The starting design is a 68-residue minibinder that lays its β-strands across a mostly helical patch on its target, a PIN domain-containing protein from Gammaproteobacteria. All structures and outcomes described here are computed predictions, unverified by measurement.

Target sequence: MISIDTNILVRVLTGDDKEQAAKAKRLFLDEHIYITKTVVLETEWVLRYAYAFSAAAIAGAFVKLLGQQNVTVEDTLHVAEATKLLQKGLDFADALHLICSQNHTFVTLDKKLKTKADNAGLETVRLL

Starting binder sequence: SPVLRYPDNLMLIISEKYADIVRDVVKENPDVGIVSYVVKPGIVFIRLSSEADFDRLADELERVLAQQ

Modelled complex:
């Protein structure tokens, strides 16, 4: 099992730079791939800011990634739940923080985050 | 909900702890068009061929899992 960096994952998901994308896709064919949740987090930001992917496109890419037999994502269920919240309109970083904290009270100064979390049915968020 | 629905992609994700229940529900619904069915550490992943099959399997899984 190998762990990959954000650049490799971005090449696989975008196809950008055909030569680098071909190399990255070869790894996904030949290897068992481990992806840390921090690489997933960074990848979402790169796809959004550098490639102008919509939330729907990013979520679709992530769900397809989660469904691959030879891919293991750190905290797979948390990443899946955060991906669902992204589809519902939450910022992905906020979604991942909230999902990974759902066994605790999550305290925030951000009223918009509190409102979005409540609307998504998360009852563990407290506005300070 | 124990069933994570991704309707834009016709994909379902369920915790691996329910893998045996999911298998039995799938066996009892052989007419559901499954494109991909993956069991791996942490999750069961299912991709459906149509919106109708997606809704049908997702609703049946939620019904059965609610009895757990």
């Amino acid at each position: 099992m190998i762990s990959i960096d954000t650049n490799i994952l971005v090449r696989v998901l975008t196809g950008d730079d055909k030569e680098q994308a071909a190399k990255a896709k070869r790894l996904f064919l030949d290897e068992h791939i481990y992806i840390t949740k921090t690489v997933v987090l960074e990848t979402e930001w790169v796809l959004r800011y550098a490639y102008a992917f919509s939330a729907a496109a990013i979520a679709g890419a992530f769900v397809k990634l989660l469904g691959q037999q030879n891919v293991t994502v750190e905290d797979t269920l948390h990443v899946a739940e955060a991906t669902k919240l992204l589809q519902k309109g939450l910022d992905f970083a906020d979604a991942l923080h909230l999902i990974c904290s759902q066994n605790h009270t999550f305290v925030t100064l951000d009223k918009k985050l509190k409102t979005k979390a409540d609307n998504a049915g998360l009852e563990t968020v407290r506005l300070l | 909900s124990p069933v994570l629905r991704y309707p834009d992609n016709l994909m379902l994700i369920i915790s691996e702890k329910y893998a045996d229940i999911v298998r039995d529900v799938v066996k009892e619904n052989p007419d559901v068009g499954i494109v991909s069915y993956v069991v791996k550490p942490g999750i069961v992943f299912i991709r459906l061929s149509s919106e109708a099959d997606f809704d049908r399997l997702a609703d049946e899984l939620e019904r059965v899992l609610a009895q757990q």

On the binder's first strand, L4 rests against target A80 and E81, while Y6 lies among target V63, T83 and K84 and hydrogen-bonds to the backbone of A80. On the second, M11 meets target V63 and K64, and I13 meets target L66 and A80. The third sets V38 against target Q69 and lets K40 hydrogen-bond to the target backbone at L66, Q68 and V71. On the fourth, I43 covers target L66, T76 and L77, and F45 covers target V63 and G67. Each candidate is made by editing the best binder so far, called the incumbent.

If Y6->F/I43->R is introduced, the predicted verdict for binding is severe impairment. The candidate cannot be placed reliably on the target. Phenylalanine lacks the hydroxyl that can bond to target A80, and arginine brings a charge to where I43 meets target L66 and L77. Burying that charge is a plausible cost, although this pair does not separate the effects.

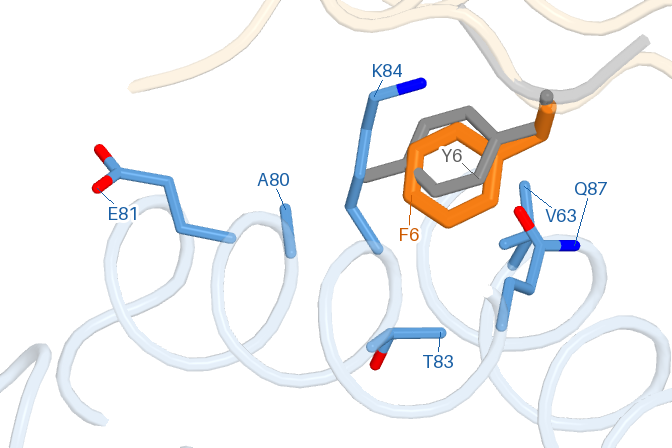
Y6->F is overlaid on the incumbent's pose, with the old side chain gray, the new one orange, and target residues including V63, A80, T83 and K84 blue. These views use one predicted model apiece and draw its polar contacts as dashes; the text follows the consensus of the predictions, so the two can differ.

When it comes to N9->K/S15->D, modelled binding gets much worse. Binder N9 only grazes target G60, K64 and Q87, and S15 grazes target L77, yet no dependable binding mode survives. The lysine may be repelled by target K64, and aspartate may be a poor neighbour for a leucine.

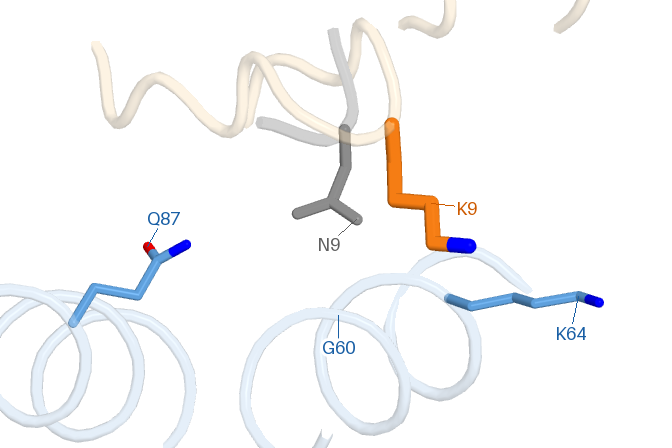
N9->K is shown with target G60, K64 and Q87.

S36->K/A52->E leaves the binder's predicted hold on the target tighter. Where S36 has no lasting contact, the longer K36 reaches from the third strand to hydrogen-bond with the backbone of target G67. Position 52, in a binder helix, makes no steady contact before or after. The new bond is a reasonable explanation, though neither edit is tested alone. Both carry forward in the new incumbent.

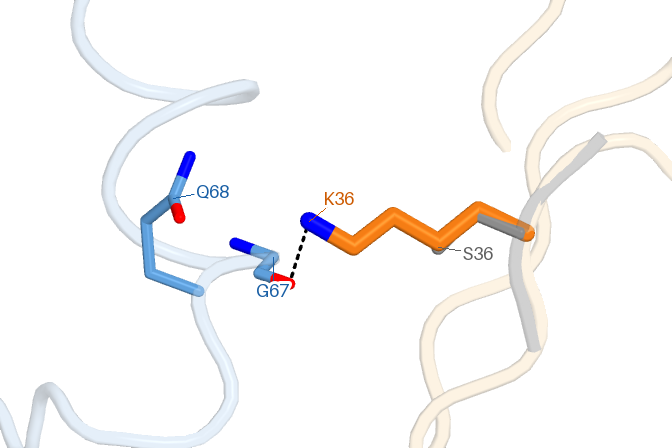
S36->K is shown with target G67 and Q68.

The calculation places L4->D/N9->Q far below the incumbent. Binder D4 gives up leucine's packing against target A80 and E81. It touches target K84 and forms a salt bridge with it, but also sits near the like charge of E81. Binder Q9 settles against target G60. Lost packing and repulsion may well outweigh the salt bridge, since a new charge feels all of its neighbours.

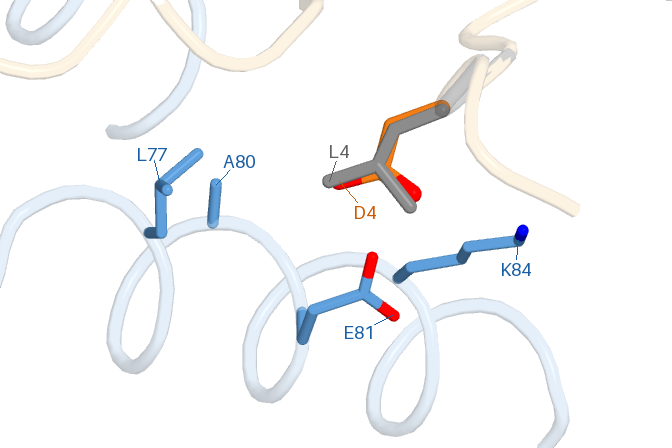
L4->D is shown with target L77, A80, E81 and K84.

Introducing D8->E/N9->L greatly decreases predicted affinity. In this binder loop, E8 loses the faint contact of D8 with target A56, while L9 lies against target G60 and V63. These contacts do not explain the loss. Aspartate and asparagine often suit tight turns, so the loop's shape may be what suffers.

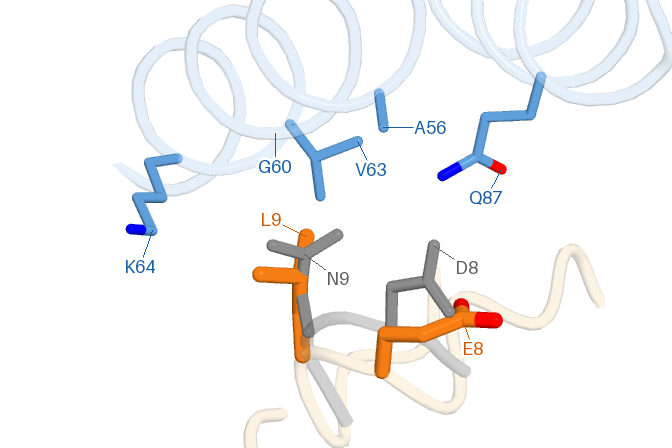
D8->E/N9->L is shown with target A56, G60, V63, K64 and Q87.

With D8->Y/I13->Y, the computed verdict is a large impairment. No trustworthy arrangement of the complex emerges. Binder D8 only skims target A56, but I13 fits against target L66 and A80 in the middle of the interface, where a bulky ring with a polar tip may lack room. The loop edit could also contribute.

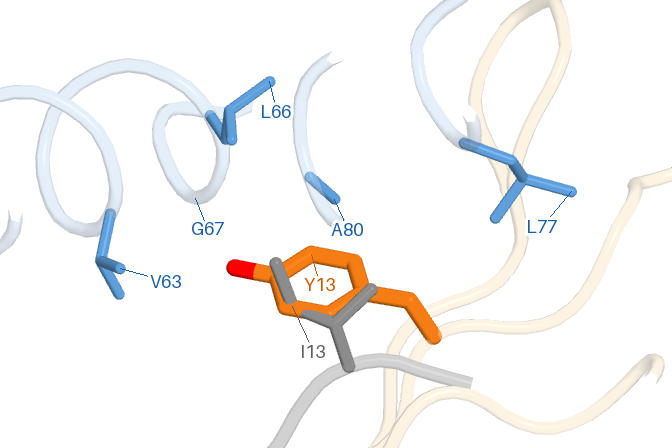
I13->Y is shown with target V63, L66, G67, L77 and A80.

As for V38->Q/I43->W, binding is expected to get much worse. The binder's position becomes uncertain. Two β-branched residues, well suited to strands, are removed together: V38 from beside target Q69, and I43 from target L66, T76 and L77. Tryptophan is hydrophobic but may be too large for the latter site.

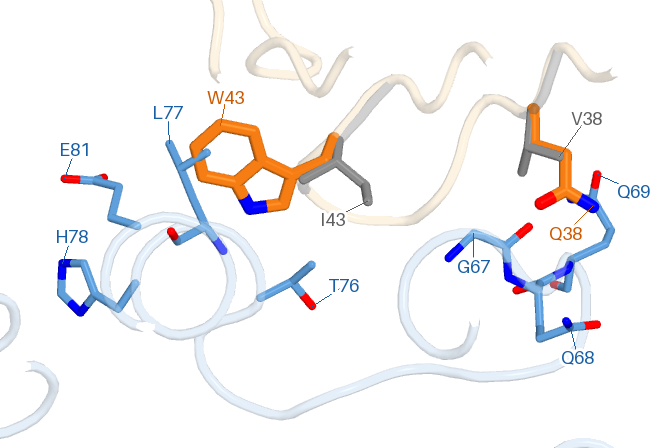
V38->Q/I43->W is overlaid on the incumbent's pose near target Q69, T76 and L77.

Y6->F/F45->Y leaves the modelled hold looser than the incumbent's. Binder F6 keeps the contacts with target V63, T83 and K84 and adds Q87, but loses the bond to A80. Binder Y45 keeps target V63 and G67 and adds L66. Meanwhile, binder M11 parts from target K64, and binder I43 from target L66. The added hydroxyl at position 45 may crowd the existing packing, although either edit could be responsible.

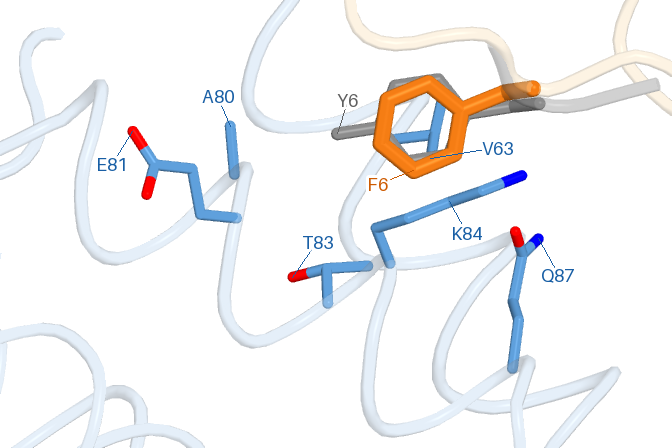
Y6->F is shown with target V63, A80, T83, K84 and Q87.

R5->N/S15->H seems, in the prediction, to hurt binding. Binder R5 only brushes target K84 and Q87, whereas N5 makes a backbone hydrogen bond to K84. Binder H15 meets target L77 more fully than serine does. These apparent gains leave the decline unexplained, and show that added contacts need not make a better design.

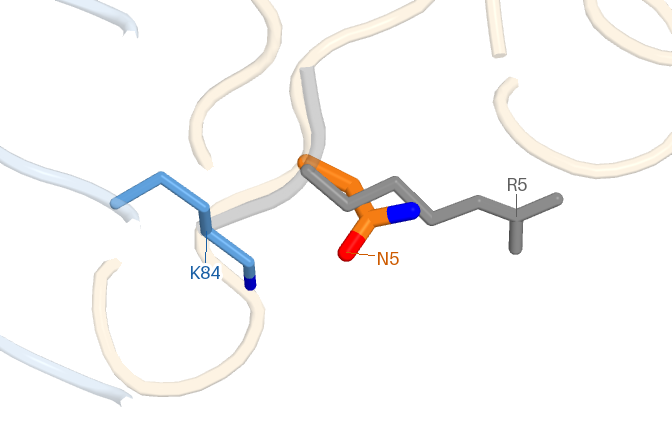
R5->N is shown with target K84.

Modelling puts Y6->L/P41->G far below the incumbent. It finds no convincing placement for the binder. Leucine probably cannot span target V63, T83 and K84 as an aromatic ring does. Binder P41 has only slight contact with target T76, but a flexible glycine there could loosen the loop between binder K40 and I43.

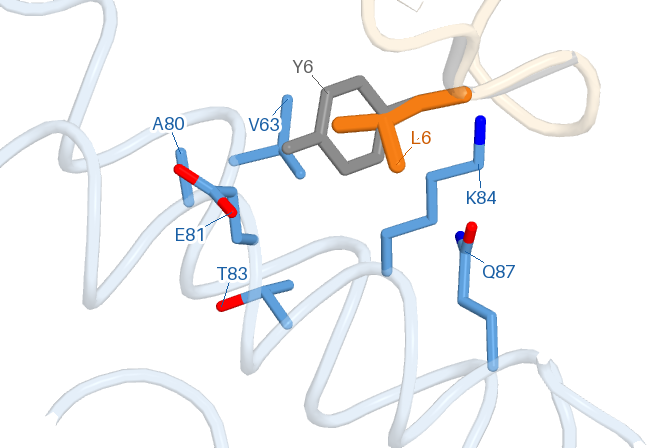
Y6->L is overlaid on the incumbent's pose near target V63, A80, T83 and K84.

Introducing I13->V/I43->M sharply lowers computed affinity. The candidate has no well-defined seat on the target. In the incumbent, both isoleucines meet target L66, with I13 also reaching target A80 and I43 target T76 and L77. Valine is shorter, and methionine is unbranched and more flexible. Since both remain hydrophobic, the result suggests that shape matters at one or both positions.

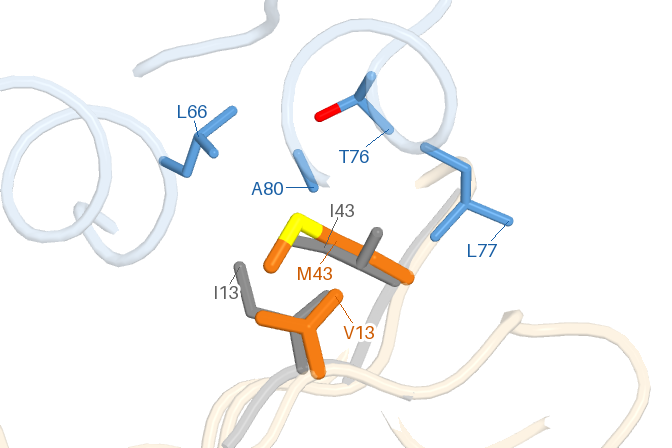
I13->V/I43->M is shown with target L66, T76, L77 and A80.

If D8->Q/K40->M is introduced, the expected result is heavily impaired binding. The complex is no longer predicted with confidence. Methionine approaches lysine in length but lacks the ammonium group that bonds to the backbone of target L66, Q68 and V71. Losing that anchor is a likely cause, though the replacement of binder D8, near target A56, may add to it.

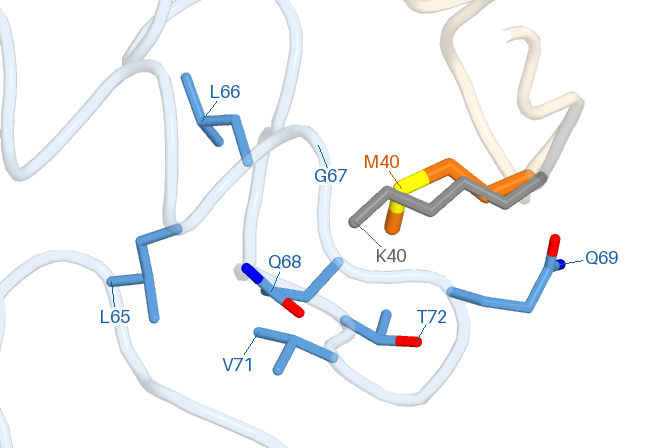
K40->M is overlaid on the incumbent's pose near target L66, Q68 and V71.

In the case of R5->W/D8->I, predicted binding gets far worse. Binder W5 skims target K84 and Q87 just as arginine does, and I8 loses only a faint touch on target A56. So little change in contacts cannot account for the result. Exposed hydrophobic groups or a disturbed loop are possible causes.

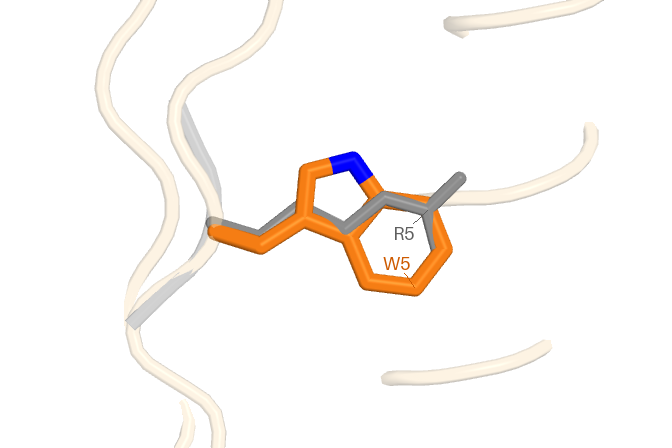
R5->W is shown with no target residue near enough to draw.

L4->Q/Y6->V leaves the computed hold much looser. The model cannot settle where the binder sits. Glutamine puts a polar amide where leucine meets target A80 and E81, and valine offers target V63, T83 and K84 much less surface than a ring. Together they probably strip away much of the first strand's packing.

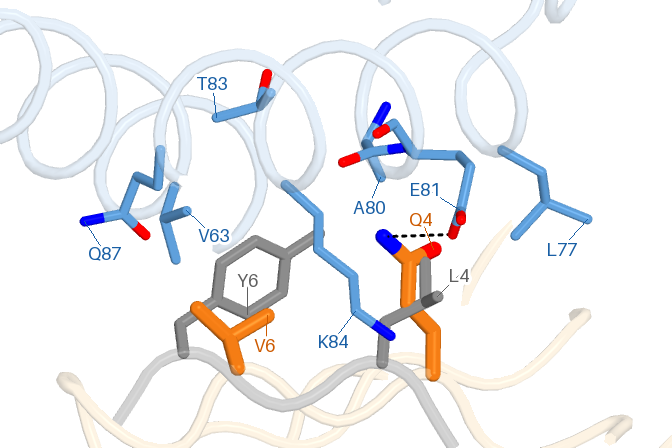
L4->Q/Y6->V is shown with target V63, A80, E81, T83 and K84.

R5->P/S15->E appears to hurt modelled binding. Binder P5 makes a backbone hydrogen bond to target K84, E15 leans on target L77, and the unedited N9 gains a hydrogen bond to target Q87. Again the contacts do not explain the decline. Proline may strain the strand, or glutamate may pay for shedding water beside a leucine.

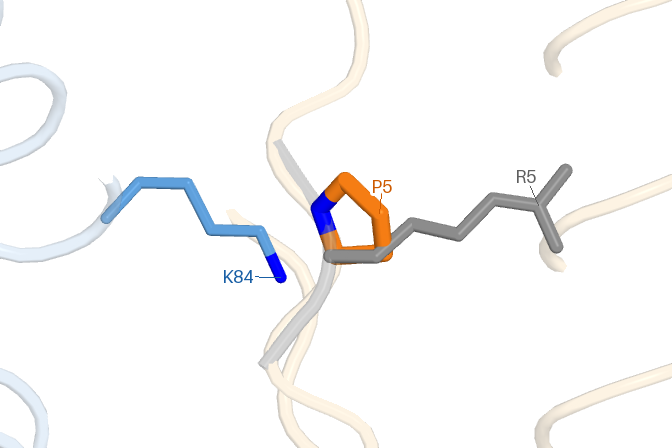
R5->P is shown with target K84.

The prediction ranks L4->A/V38->R far beneath the incumbent. No reliable complex is found. Alanine is probably too short to replace leucine against target A80 and E81, while arginine puts a long, charged chain where compact valine meets target Q69. Either could spoil the fit.

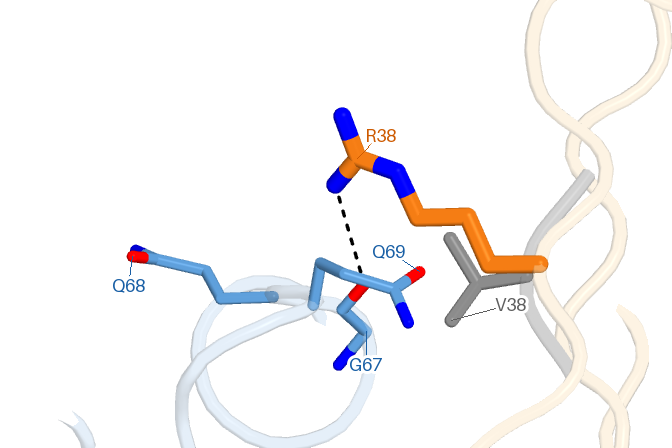
V38->R is shown with target G67, Q68 and Q69.

Introducing Y6->N/F45->T greatly reduces expected affinity. The binding geometry is left unresolved. Both original rings touch target V63, with Y6 extending to target T83 and K84 and F45 lying over target G67. Small polar replacements would presumably leave much of this surface uncovered.

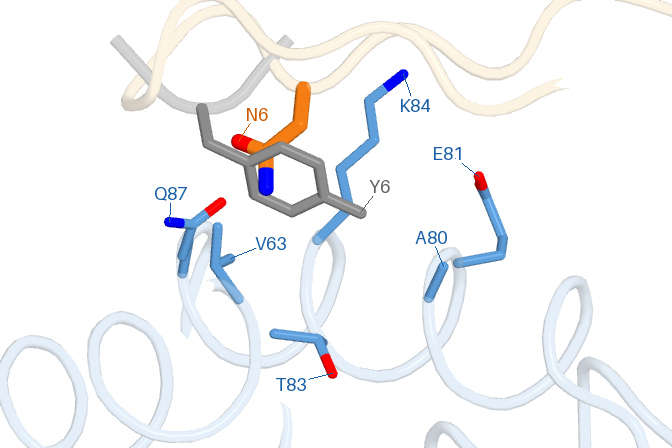
Y6->N is shown with target V63, A80, T83 and K84.

If P2->S/Y6->F is introduced, the predicted verdict for binding is improvement. Binder position 2 has no lasting target contact as either residue. F6 retains the packing against target V63, T83 and K84 without the hydrogen bond to A80, so that bond appears dispensable. The contacts do not reveal which edit brings the gain, but the result suggests that the earlier losses with Y6->F owe more to its partners, I43->R and F45->Y. This candidate becomes the incumbent.

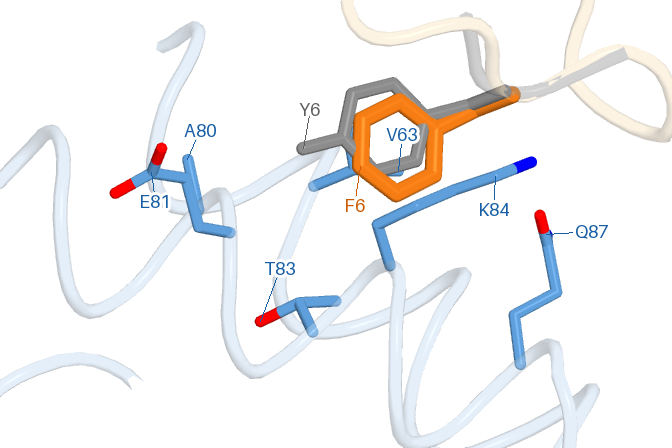
Y6->F is shown with target V63, A80, T83 and K84.

The best design overall therefore carries P2->S/Y6->F/S36->K/A52->E. It is predicted to bind far better than the starting design, and its interface is modelled with confidence.

Final binder sequence: SSVLRFPDNLMLIISEKYADIVRDVVKENPDVGIVKYVVKPGIVFIRLSSEEDFDRLADELERVLAQQ

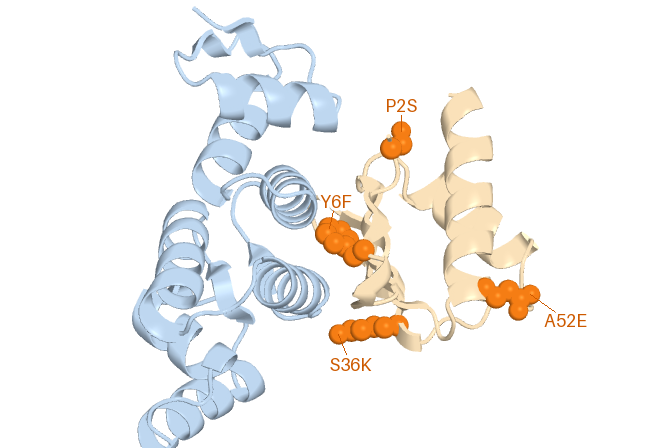
The whole final complex is shown with the target pale blue, the binder pale orange, and the side chains from P2->S/Y6->F/S36->K/A52->E as orange spheres.

For this target, the predictions favor a closely fitted hydrophobic face on the binder's strands. It has leucine at position 4 against target A80 and E81, an aromatic ring at 6 against target V63, T83 and K84, isoleucines at 13 and 43 around target L66, and phenylalanine at 45 over target V63 and G67. The ring at 6 needs no hydroxyl. Compact V38 and the untested M11 complete the binder's face. The favored polar contacts involve backbone atoms: binder K40 bonds to the backbone of target L66, Q68 and V71, binder K36 to that of target G67, and binder R5 makes a backbone bond with target K84.

Because the edits come in pairs, the cautions are inferences. The predictions disfavor shrinking the rings at binder positions 6 and 45, changing the size or shape of the isoleucines, burying a charge at 43, removing the amine at 40, and placing an acid beside target E81. They also favor keeping binder R5, D8, N9 and S15, since every candidate that alters one of them fares worse, even when it gains contacts.